# Mutating a minibinder against a cotton B3 domain protein

The binder covers a surface of strands, loops and a little helix on a TF-B3 domain-containing protein from Gossypium (cotton). Arginines, a lysine and glutamates lie there alongside a histidine, a methionine and other nonpolar side chains.

Target sequence: MEVIINEVVLEARHVQRWKFHDRSRTLPRVPIVLTVTEDENQWWRFECCLIEGGMHCIRCTEWSGFVGPRINARLTLYAQQDGENFHRMKVIMRD

Starting binder, a helical design of 91 residues: DEELKDKILNLIDDILEIFSKYLTDEEFDYIFKVEQEISEKFREYKKSGDEKYKEAIKEILREFLKRLEKFKNHPKYEKSKKGIEDAIKQL

Predicted complex (target, then binder):
């Protein structure tokens, strides 16, 4: 499973928005909604757009609600697998 | 120090956005690694109080400044450079 972002540490500064570079180049380079789950028990819909320099930016209320209780967690975001309509993530909480 | 950490990381994010269209994939990786390392050094400093972590942050920022020199003719370079230099002084 290809990794889009490996172990980014979530911080207060990410609550309003998160800018990142998709080196794998697997994300569509158009505004989209990313459907994301860790374990298929809970689903998140993150609004993602393309910004200058070919970077991506997630900024929406649902993202803010996801990050707020997870400050200091490490987030890994995986590329969408062939035949699936969602992305996997892994969240490792830190003390 | 959380305020200083956020200031430094936001400054690096701003610099990244300013110069993003000129960066290679490897340079993007470097800058994101710089942010991650600075964040970890601040975390270690908070836990230990050991000044070696602040010195490590200063060295990371000095190396970042050296790499930024490739953009010395860009109209935003001098402000970006000064921002990082001021951050080093505040550490």
């Amino acid at each position: 499973m290809e990794v889009i972002i490996n172990e980014v540490v979530l911080e207060a500064r990410h609550v309003q928005r998160w800018k990142f570079h998709d080196r794998s180049r697997t994300l569509p380079r158009v505004p989209i909604v990313l459907t994301v789950t860790e374990d298929e028990n809970q689903w998140w819909r993150f609004e993602c757009c393309l910004i200058e320099g070919g970077m991506h930016c997630i900024r929406c209320t649902e993202w803010s609600g996801f990050v707020g209780p997870r400050i200091n967690a490490r987030l890994t975001l995986y590329a969408q697998q062939d035949g699936e309509n969602f992305h996997r993530m892994k969240v490792i909480m830190r003390d | 120090d959380e305020e200083l950490k956020d200031k430094i990381l936001n400054l690096i994010d701003d610099i990244l956005e300013i110069f993003s269209k000129y960066l290679t994939d490897e340079e993007f990786d470097y800058i994101f690694k710089v942010e991650q390392e600075i964040s970890e050094k601040f975390r270690e400093y908070k836990k230990s109080g050991d000044e070696k972590y602040k010195e490590a942050i200063k060295e990371i920022l000095r190396e970042f400044l050296k790499r930024l020199e490739k953009f010395k003719n860009h109209p935003k370079y001098e402000k970006s450079k000064k921002g990082i230099e001021d951050a080093i002084k505040q550490l």

All structures and binding effects described here are computed predictions, with no laboratory measurement behind them. Each mutant is built on the baseline, meaning the best design so far, and compared with it. Mutations are always in the binder.

## I84V

Ile84, in helix 4, has no steady contact with the target. The predicted verdict on I84V is neutral. Valine, one carbon smaller, makes no lasting contact either, and the baseline keeps Ile84.

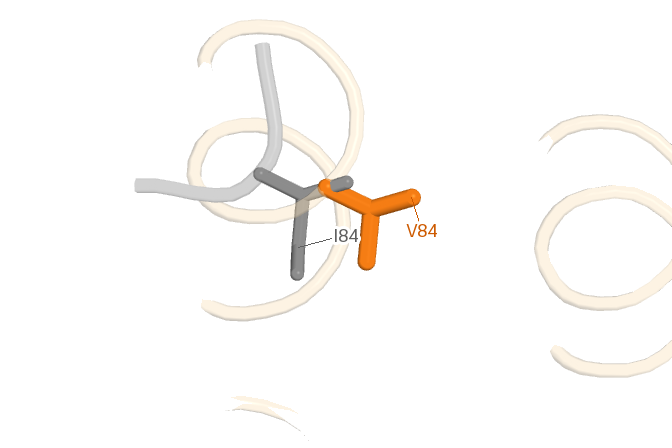
I84V, with the old side chain gray and the new one orange; target residues, blue in close-ups, are too distant to be drawn here. The close-ups each come from a single predicted structure, whose polar contacts are dashed; the text counts only contacts that most of the models share.

## L9Q and E40W

Leu9 in helix 1 rests against target Arg13, while Glu40 in helix 2 forms a salt bridge with target Arg94. Together, these mutations push predicted binding downward. The mutant cannot be placed reliably on the target and is dropped. Losing the salt bridge may matter, but either mutation could be responsible.

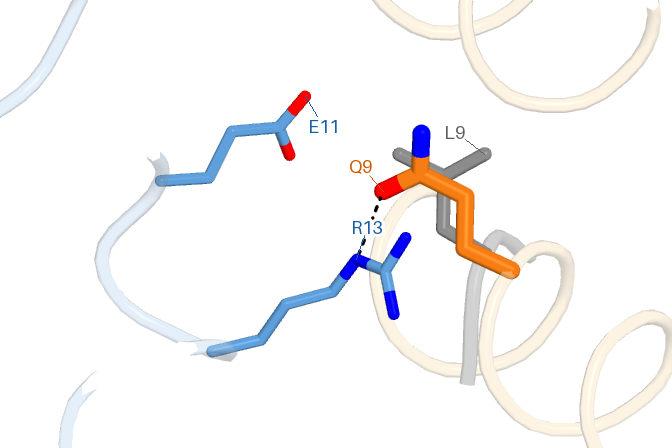
L9Q beside target Glu11 and Arg13.

## D13E, F28Y, F32Y and R43G

Binder Asp13 pairs with target Arg13. In helix 2, Phe28 lies against target His21 and Met55, and Phe32 against target Phe20 and His21. Binder Arg43 touches target Arg94 and hydrogen-bonds to the backbone of target Asp95.

With these mutations applied, binding is expected to weaken. No dependable pose emerges to separate the effects of a longer acid, added hydroxyls and a deleted side chain. The baseline stands.

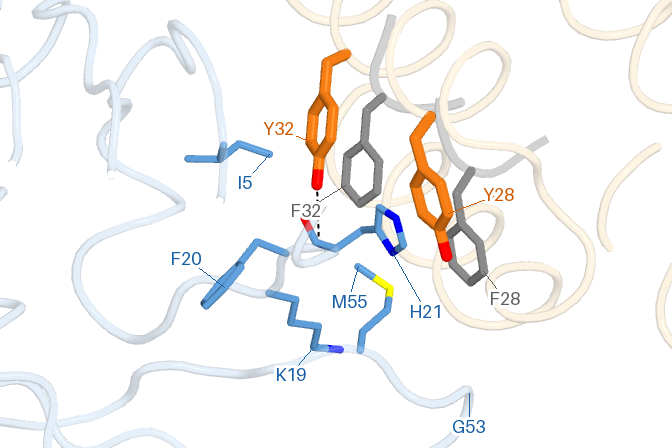
F32Y and F28Y near target Ile5, Phe20, His21 and Met55.

## S20Q, D25E, F28Q and E40Q

Ser20 in helix 1 grazes target Glu52, Gly53 and Met55. Asp25 in helix 2 hydrogen-bonds to target His21, touches target Arg23 and pairs with target Arg25. Binder Phe28 covers the target's His21 and Met55, and binder Glu40 bridges to target Arg94.

The model reports impaired binding for this set, which is discarded. Its pose is uncertain, so the loss of the aromatic ring is only one candidate cause.

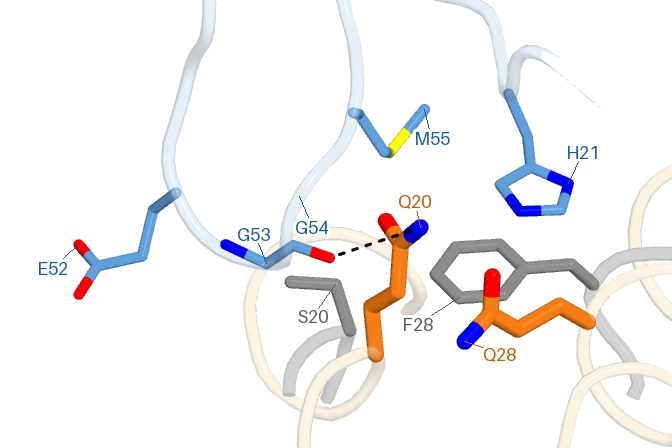
S20Q and F28Q near target His21, Glu52, Gly53 and Met55.

## R43W

Arg43 in helix 2 bonds to the target's Asp95 backbone but leans on the like-charged target Arg94. Per the model, binding after R43W moves neither up nor down. Tryptophan lies against target Arg94, and binder Glu40 gains a salt bridge with target Arg74. These contacts and the relief of repulsion may offset the lost hydrogen bond. Arg43 stays.

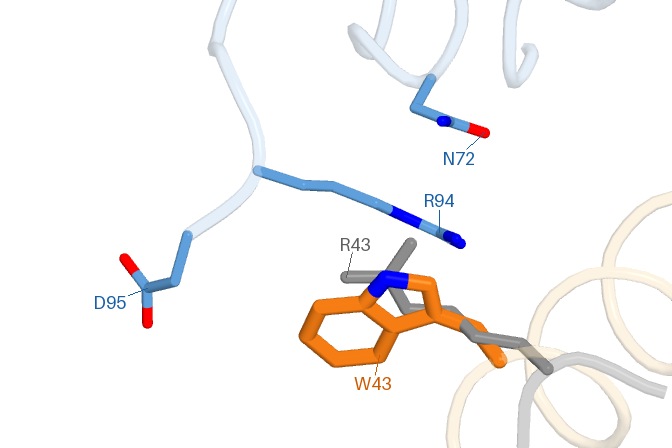
R43W with target Asn72, Arg94 and Asp95.

## F32Y

Binder Phe32 sits against target Phe20 and His21. Taken alone, F32Y gets a neutral prediction. Tyrosine contacts target Ile5 and hydrogen-bonds to the target's His21 backbone, while binder Glu17 adds packing against target Lys19. This looks like an even trade, a reminder that a new hydrogen bond need not bring a gain. The baseline is unchanged.

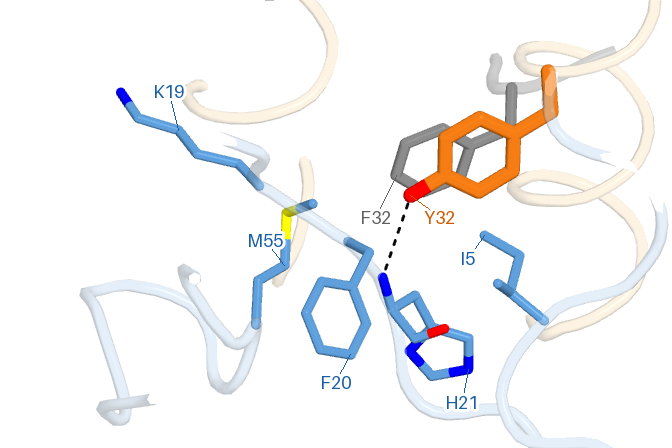
F32Y among target Ile5, Lys19, Phe20 and His21.

## K21S and D29N

Lys21 in helix 1 brushes target Gly53, and Asp29 in helix 2 lies against target Arg23 in a salt bridge. The pair sends modelled binding downward and is set aside, with no trustworthy pose. Asparagine keeps aspartate's shape without its charge, so the lost bridge is a plausible cause, though K21S may contribute.

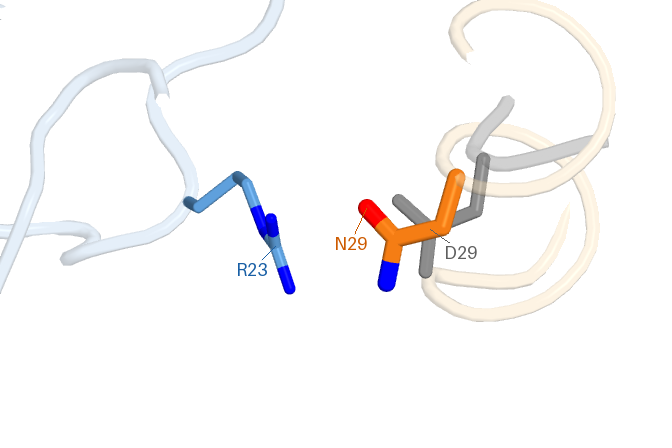
D29N beside target Arg23.

## S20D

Binder Ser20 makes only glancing contact with target Glu52, Gly53 and Met55. With S20D applied, predicted binding is reduced, so serine stays. The new contacts cannot be read with confidence. Aspartate may be repelled by target Glu52, or may pay a price for shedding water so near the target's loop.

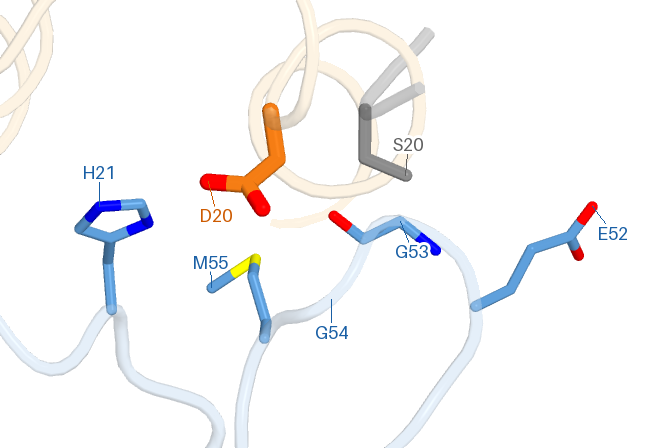
S20D near target Glu52, Gly53, Gly54 and Met55.

## K76M

Lys76 in helix 4 makes no persistent target contact. The model's output for K76M is essentially unaltered binding. Methionine does not engage the target either, which probably explains why removing this charge matters little. The mutation is not kept.

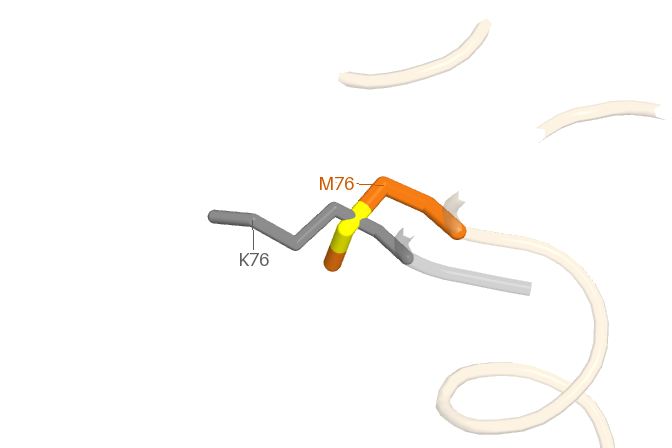
K76M, with no target residue near enough to draw.

## L9G

This mutation removes the binder's Leu9 side chain, which rests on target Arg13. Relative to the baseline, computed binding moves upward. Gly9 hardly reaches that arginine, while binder Asp25 gains a salt bridge with target Arg23. The local contacts do not explain the gain, and glycine usually destabilizes helices, but less bulk may let the binder settle differently. L9G enters the baseline.

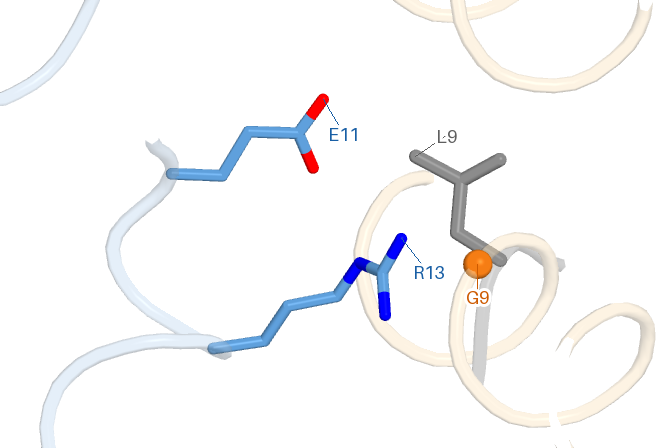
L9G beside target Glu11 and Arg13.

## E17L and D29L

Glu17 in helix 1 forms a salt bridge with target Lys19, although it is also near the like-charged target Glu52. Binder Asp29 pairs with target Arg23. The predicted verdict on the two leucines is a large loss, and neither is kept. No reliable pose remains, plausibly because leucine cannot replace either charge pair.

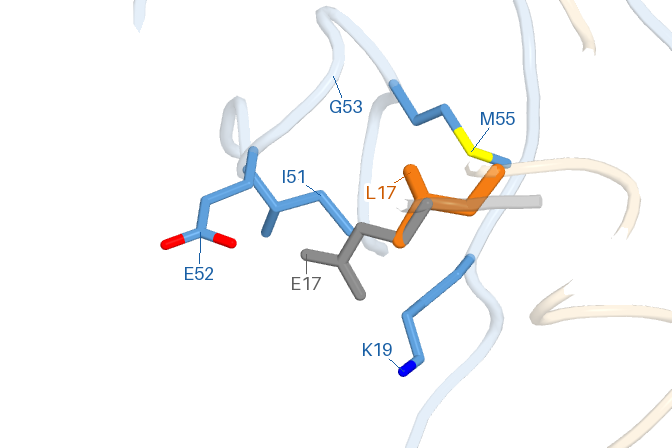
E17L near target Lys19, Ile51, Glu52 and Met55.

## D13N

Asp13 in helix 1 holds a salt bridge to target Arg13. D13N drives predicted binding sharply downward and leaves the binder's placement uncertain. Because this lone mutation removes the charge while nearly preserving the shape, it strongly suggests that the charge is what counts. Asp13 stays.

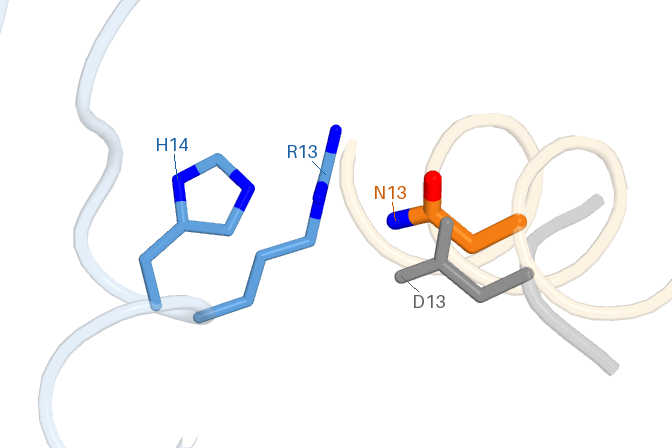
D13N with target Arg13 and His14.

## D6E, D13S, E17V and D29G

Asp6 in helix 1 sits near the like-charged target Glu11. Binder Asp13, Glu17 and Asp29 pair with target Arg13, Lys19 and Arg23, respectively. With all four mutations applied, binding is expected to be greatly reduced. The mutant has no convincing pose and is dropped. Removing those salt-bridging acids is the likely cause, though their shares cannot be separated.

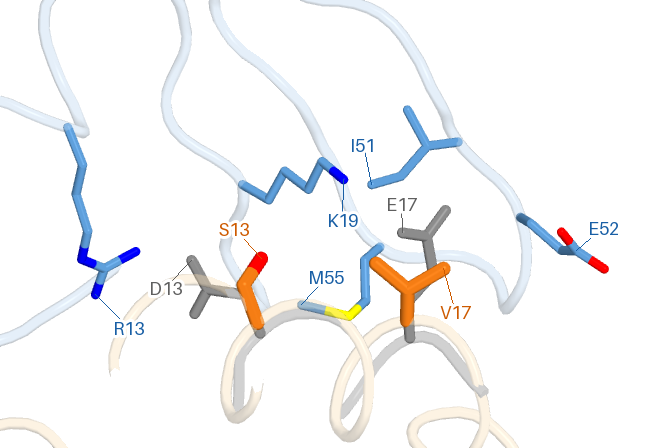
E17V and D13S, laid onto the earlier design's pose, near target Arg13, Lys19 and Glu52.

## E17K and Q36I

Binder Glu17 pairs with target Lys19, and Gln36 in helix 2 hydrogen-bonds to the backbone of target Glu7. The model reports severely impaired binding, so the baseline stands. Without a settled pose, the reasons are inferred: lysine would face another positive charge, and isoleucine's side chain cannot form a hydrogen bond.

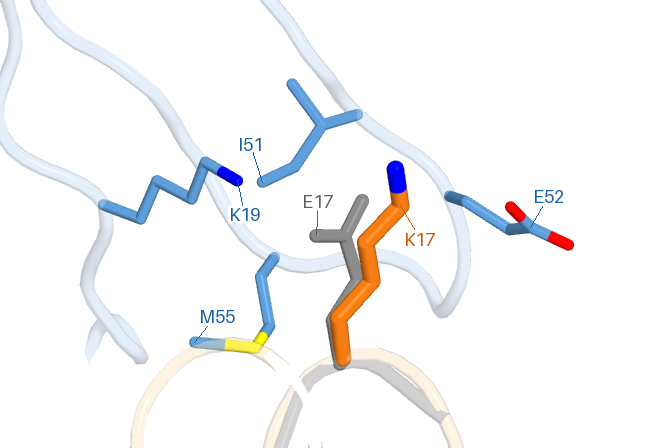
E17K, laid onto the earlier design's pose, near target Lys19, Ile51, Glu52 and Met55.

## L16A, F32Q, S80N and G83L

Leu16 in helix 1 rests on target Met55. In the current baseline, binder Phe32 lies against target Ile5, Asn6 and Val8. Ser80 and Gly83, in helix 4, have no steady target contact.

Per the model, binding after these mutations moves upward, and all four are carried forward. Ala16 only skims target Met55, Gln32 hydrogen-bonds to target Asn6, and binder Glu17 gains packing against target Lys19. Glutamine may suit the polar groups of the target's strand. Asn80 and Leu83 remain off the interface but could affect the binder's fold, so no single mutation earns the credit.

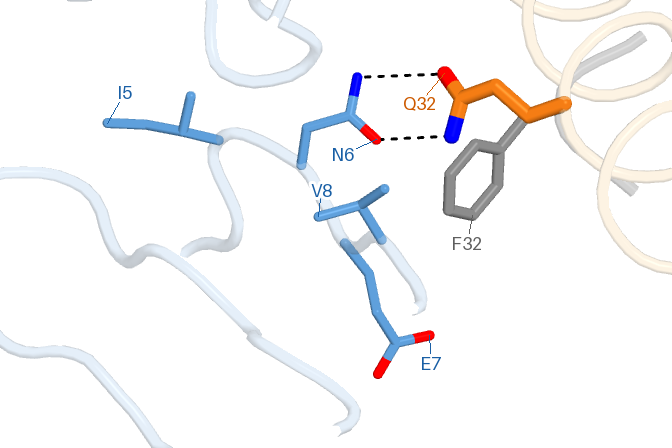
F32Q along target Ile5, Asn6, Glu7 and Val8.

## K46A

Lys46 in helix 2 has no regular partner on the target. The computed verdict on K46A is neutral, and lysine stays. Alanine finds no partner either. The salt bridge between binder Asp25 and target Arg23 disappears, suggesting that this baseline can do without it.

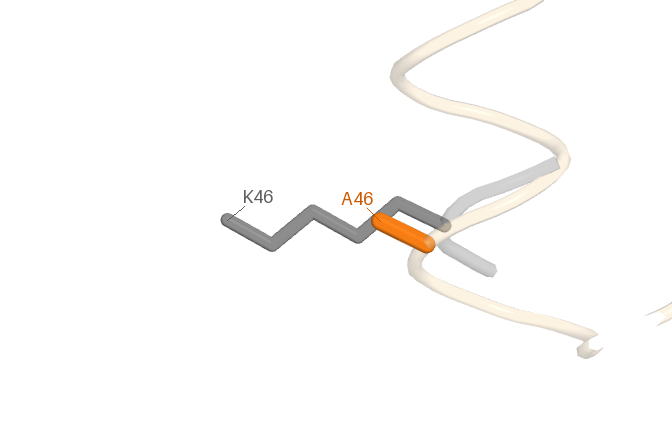
K46A, with no target residue close enough to show.

## D6L and S39G

Binder Asp6 now touches target Arg13 while still lying near target Glu11. Ser39 in helix 2 hydrogen-bonds to that same glutamate. Together, the mutations push predicted binding upward, and both join the baseline.

Leu6 lies against target Arg13, and binder Asp13 adds packing there too. Gly39 scarcely meets target Glu11, and binder Arg43 loses its bond to the target's Asp95 backbone. Removing the repulsion between acids may outweigh the lost hydrogen bonds, although neither mutation is tested alone.

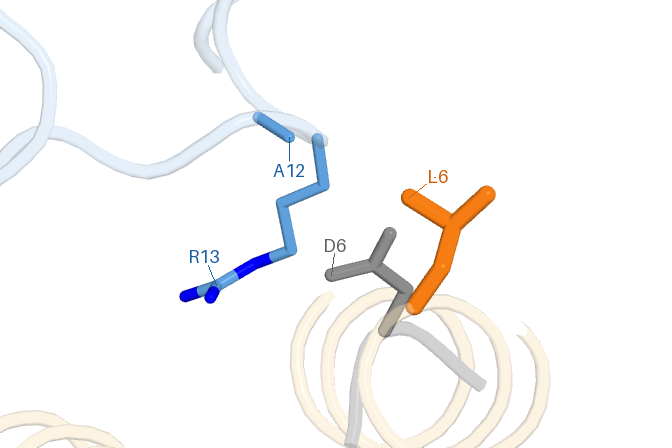
D6L beside target Ala12 and Arg13.

## A16G, K21Q, F28R and D29K

Binder Ala16 and Lys21 lightly touch target Met55 and Gly53, respectively. Binder Phe28 covers target His21 and Met55, and binder Asp29 pairs with target Arg23.

The model predicts much weaker binding and offers no dependable pose, so the set is discarded. Likely contributors are the lost aromatic packing and the new positive charges near the target's arginine-bearing loop.

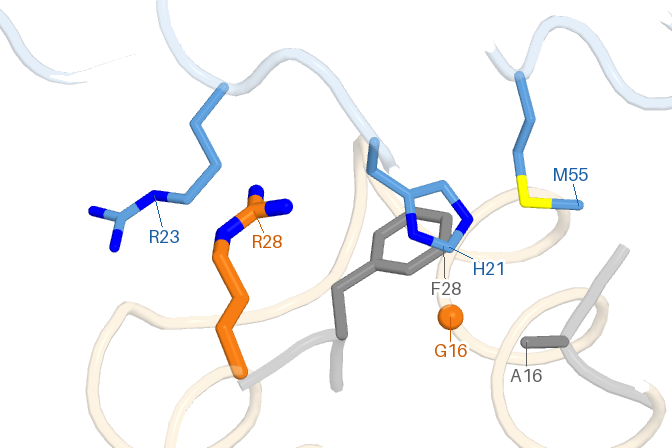
F28R and A16G near target His21, Arg23 and Met55.

## The resulting design

The best design carries D6L, L9G, L16A, F32Q, S39G, S80N and G83L. Its predicted binding is far better than the starting binder's, and its interface is modelled with confidence.

Final sequence: DEELKLKIGNLIDDIAEIFSKYLTDEEFDYIQKVEQEIGEKFREYKKSGDEKYKEAIKEILREFLKRLEKFKNHPKYEKNKKLIEDAIKQL

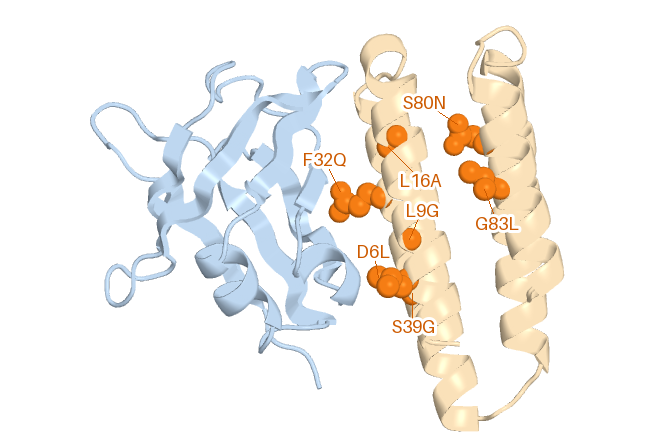
The whole final complex, with the target pale blue, the binder pale orange and side chains that differ from the start as orange spheres.

## What this target wants from a binder

The predictions favor acids on helices 1 and 2 that meet the target's positive charges. The clearest case is binder Asp13 opposite target Arg13, where even asparagine is a poor substitute. Binder Glu17, Asp25, Asp29 and Glu40 pair with target Lys19, Arg25, Arg23 and Arg94, respectively, though the evidence for keeping them comes from combined mutations. Binder Glu35 also bridges to target Arg13 but is never varied.

Between these charges, the favored binder keeps the aromatic Phe28 against target His21 and Met55, and the small, neutral Ser20 bonded to the backbone of target Glu52. Along the target's strand, binder Gln32 hydrogen-bonds to the backbone of target Asn6 and Glu7, and binder Gln36 rests on target Val9. Near target Arg13, the predictions prefer glycine to leucine at binder position 9. The binder's nonpolar Leu6, polar Gln32 and small Ala16 and Gly39 are supported only as parts of sets.

The predictions argue against neutralizing or reversing the salt-bridging acids, against aspartate at binder position 20 and, less directly, against replacing binder Phe28. Single mutations away from the interface bring no predicted benefit. Negative charge is favored where it meets a target arginine or lysine, and appears best avoided where it faces a target glutamate without a salt bridge to compensate.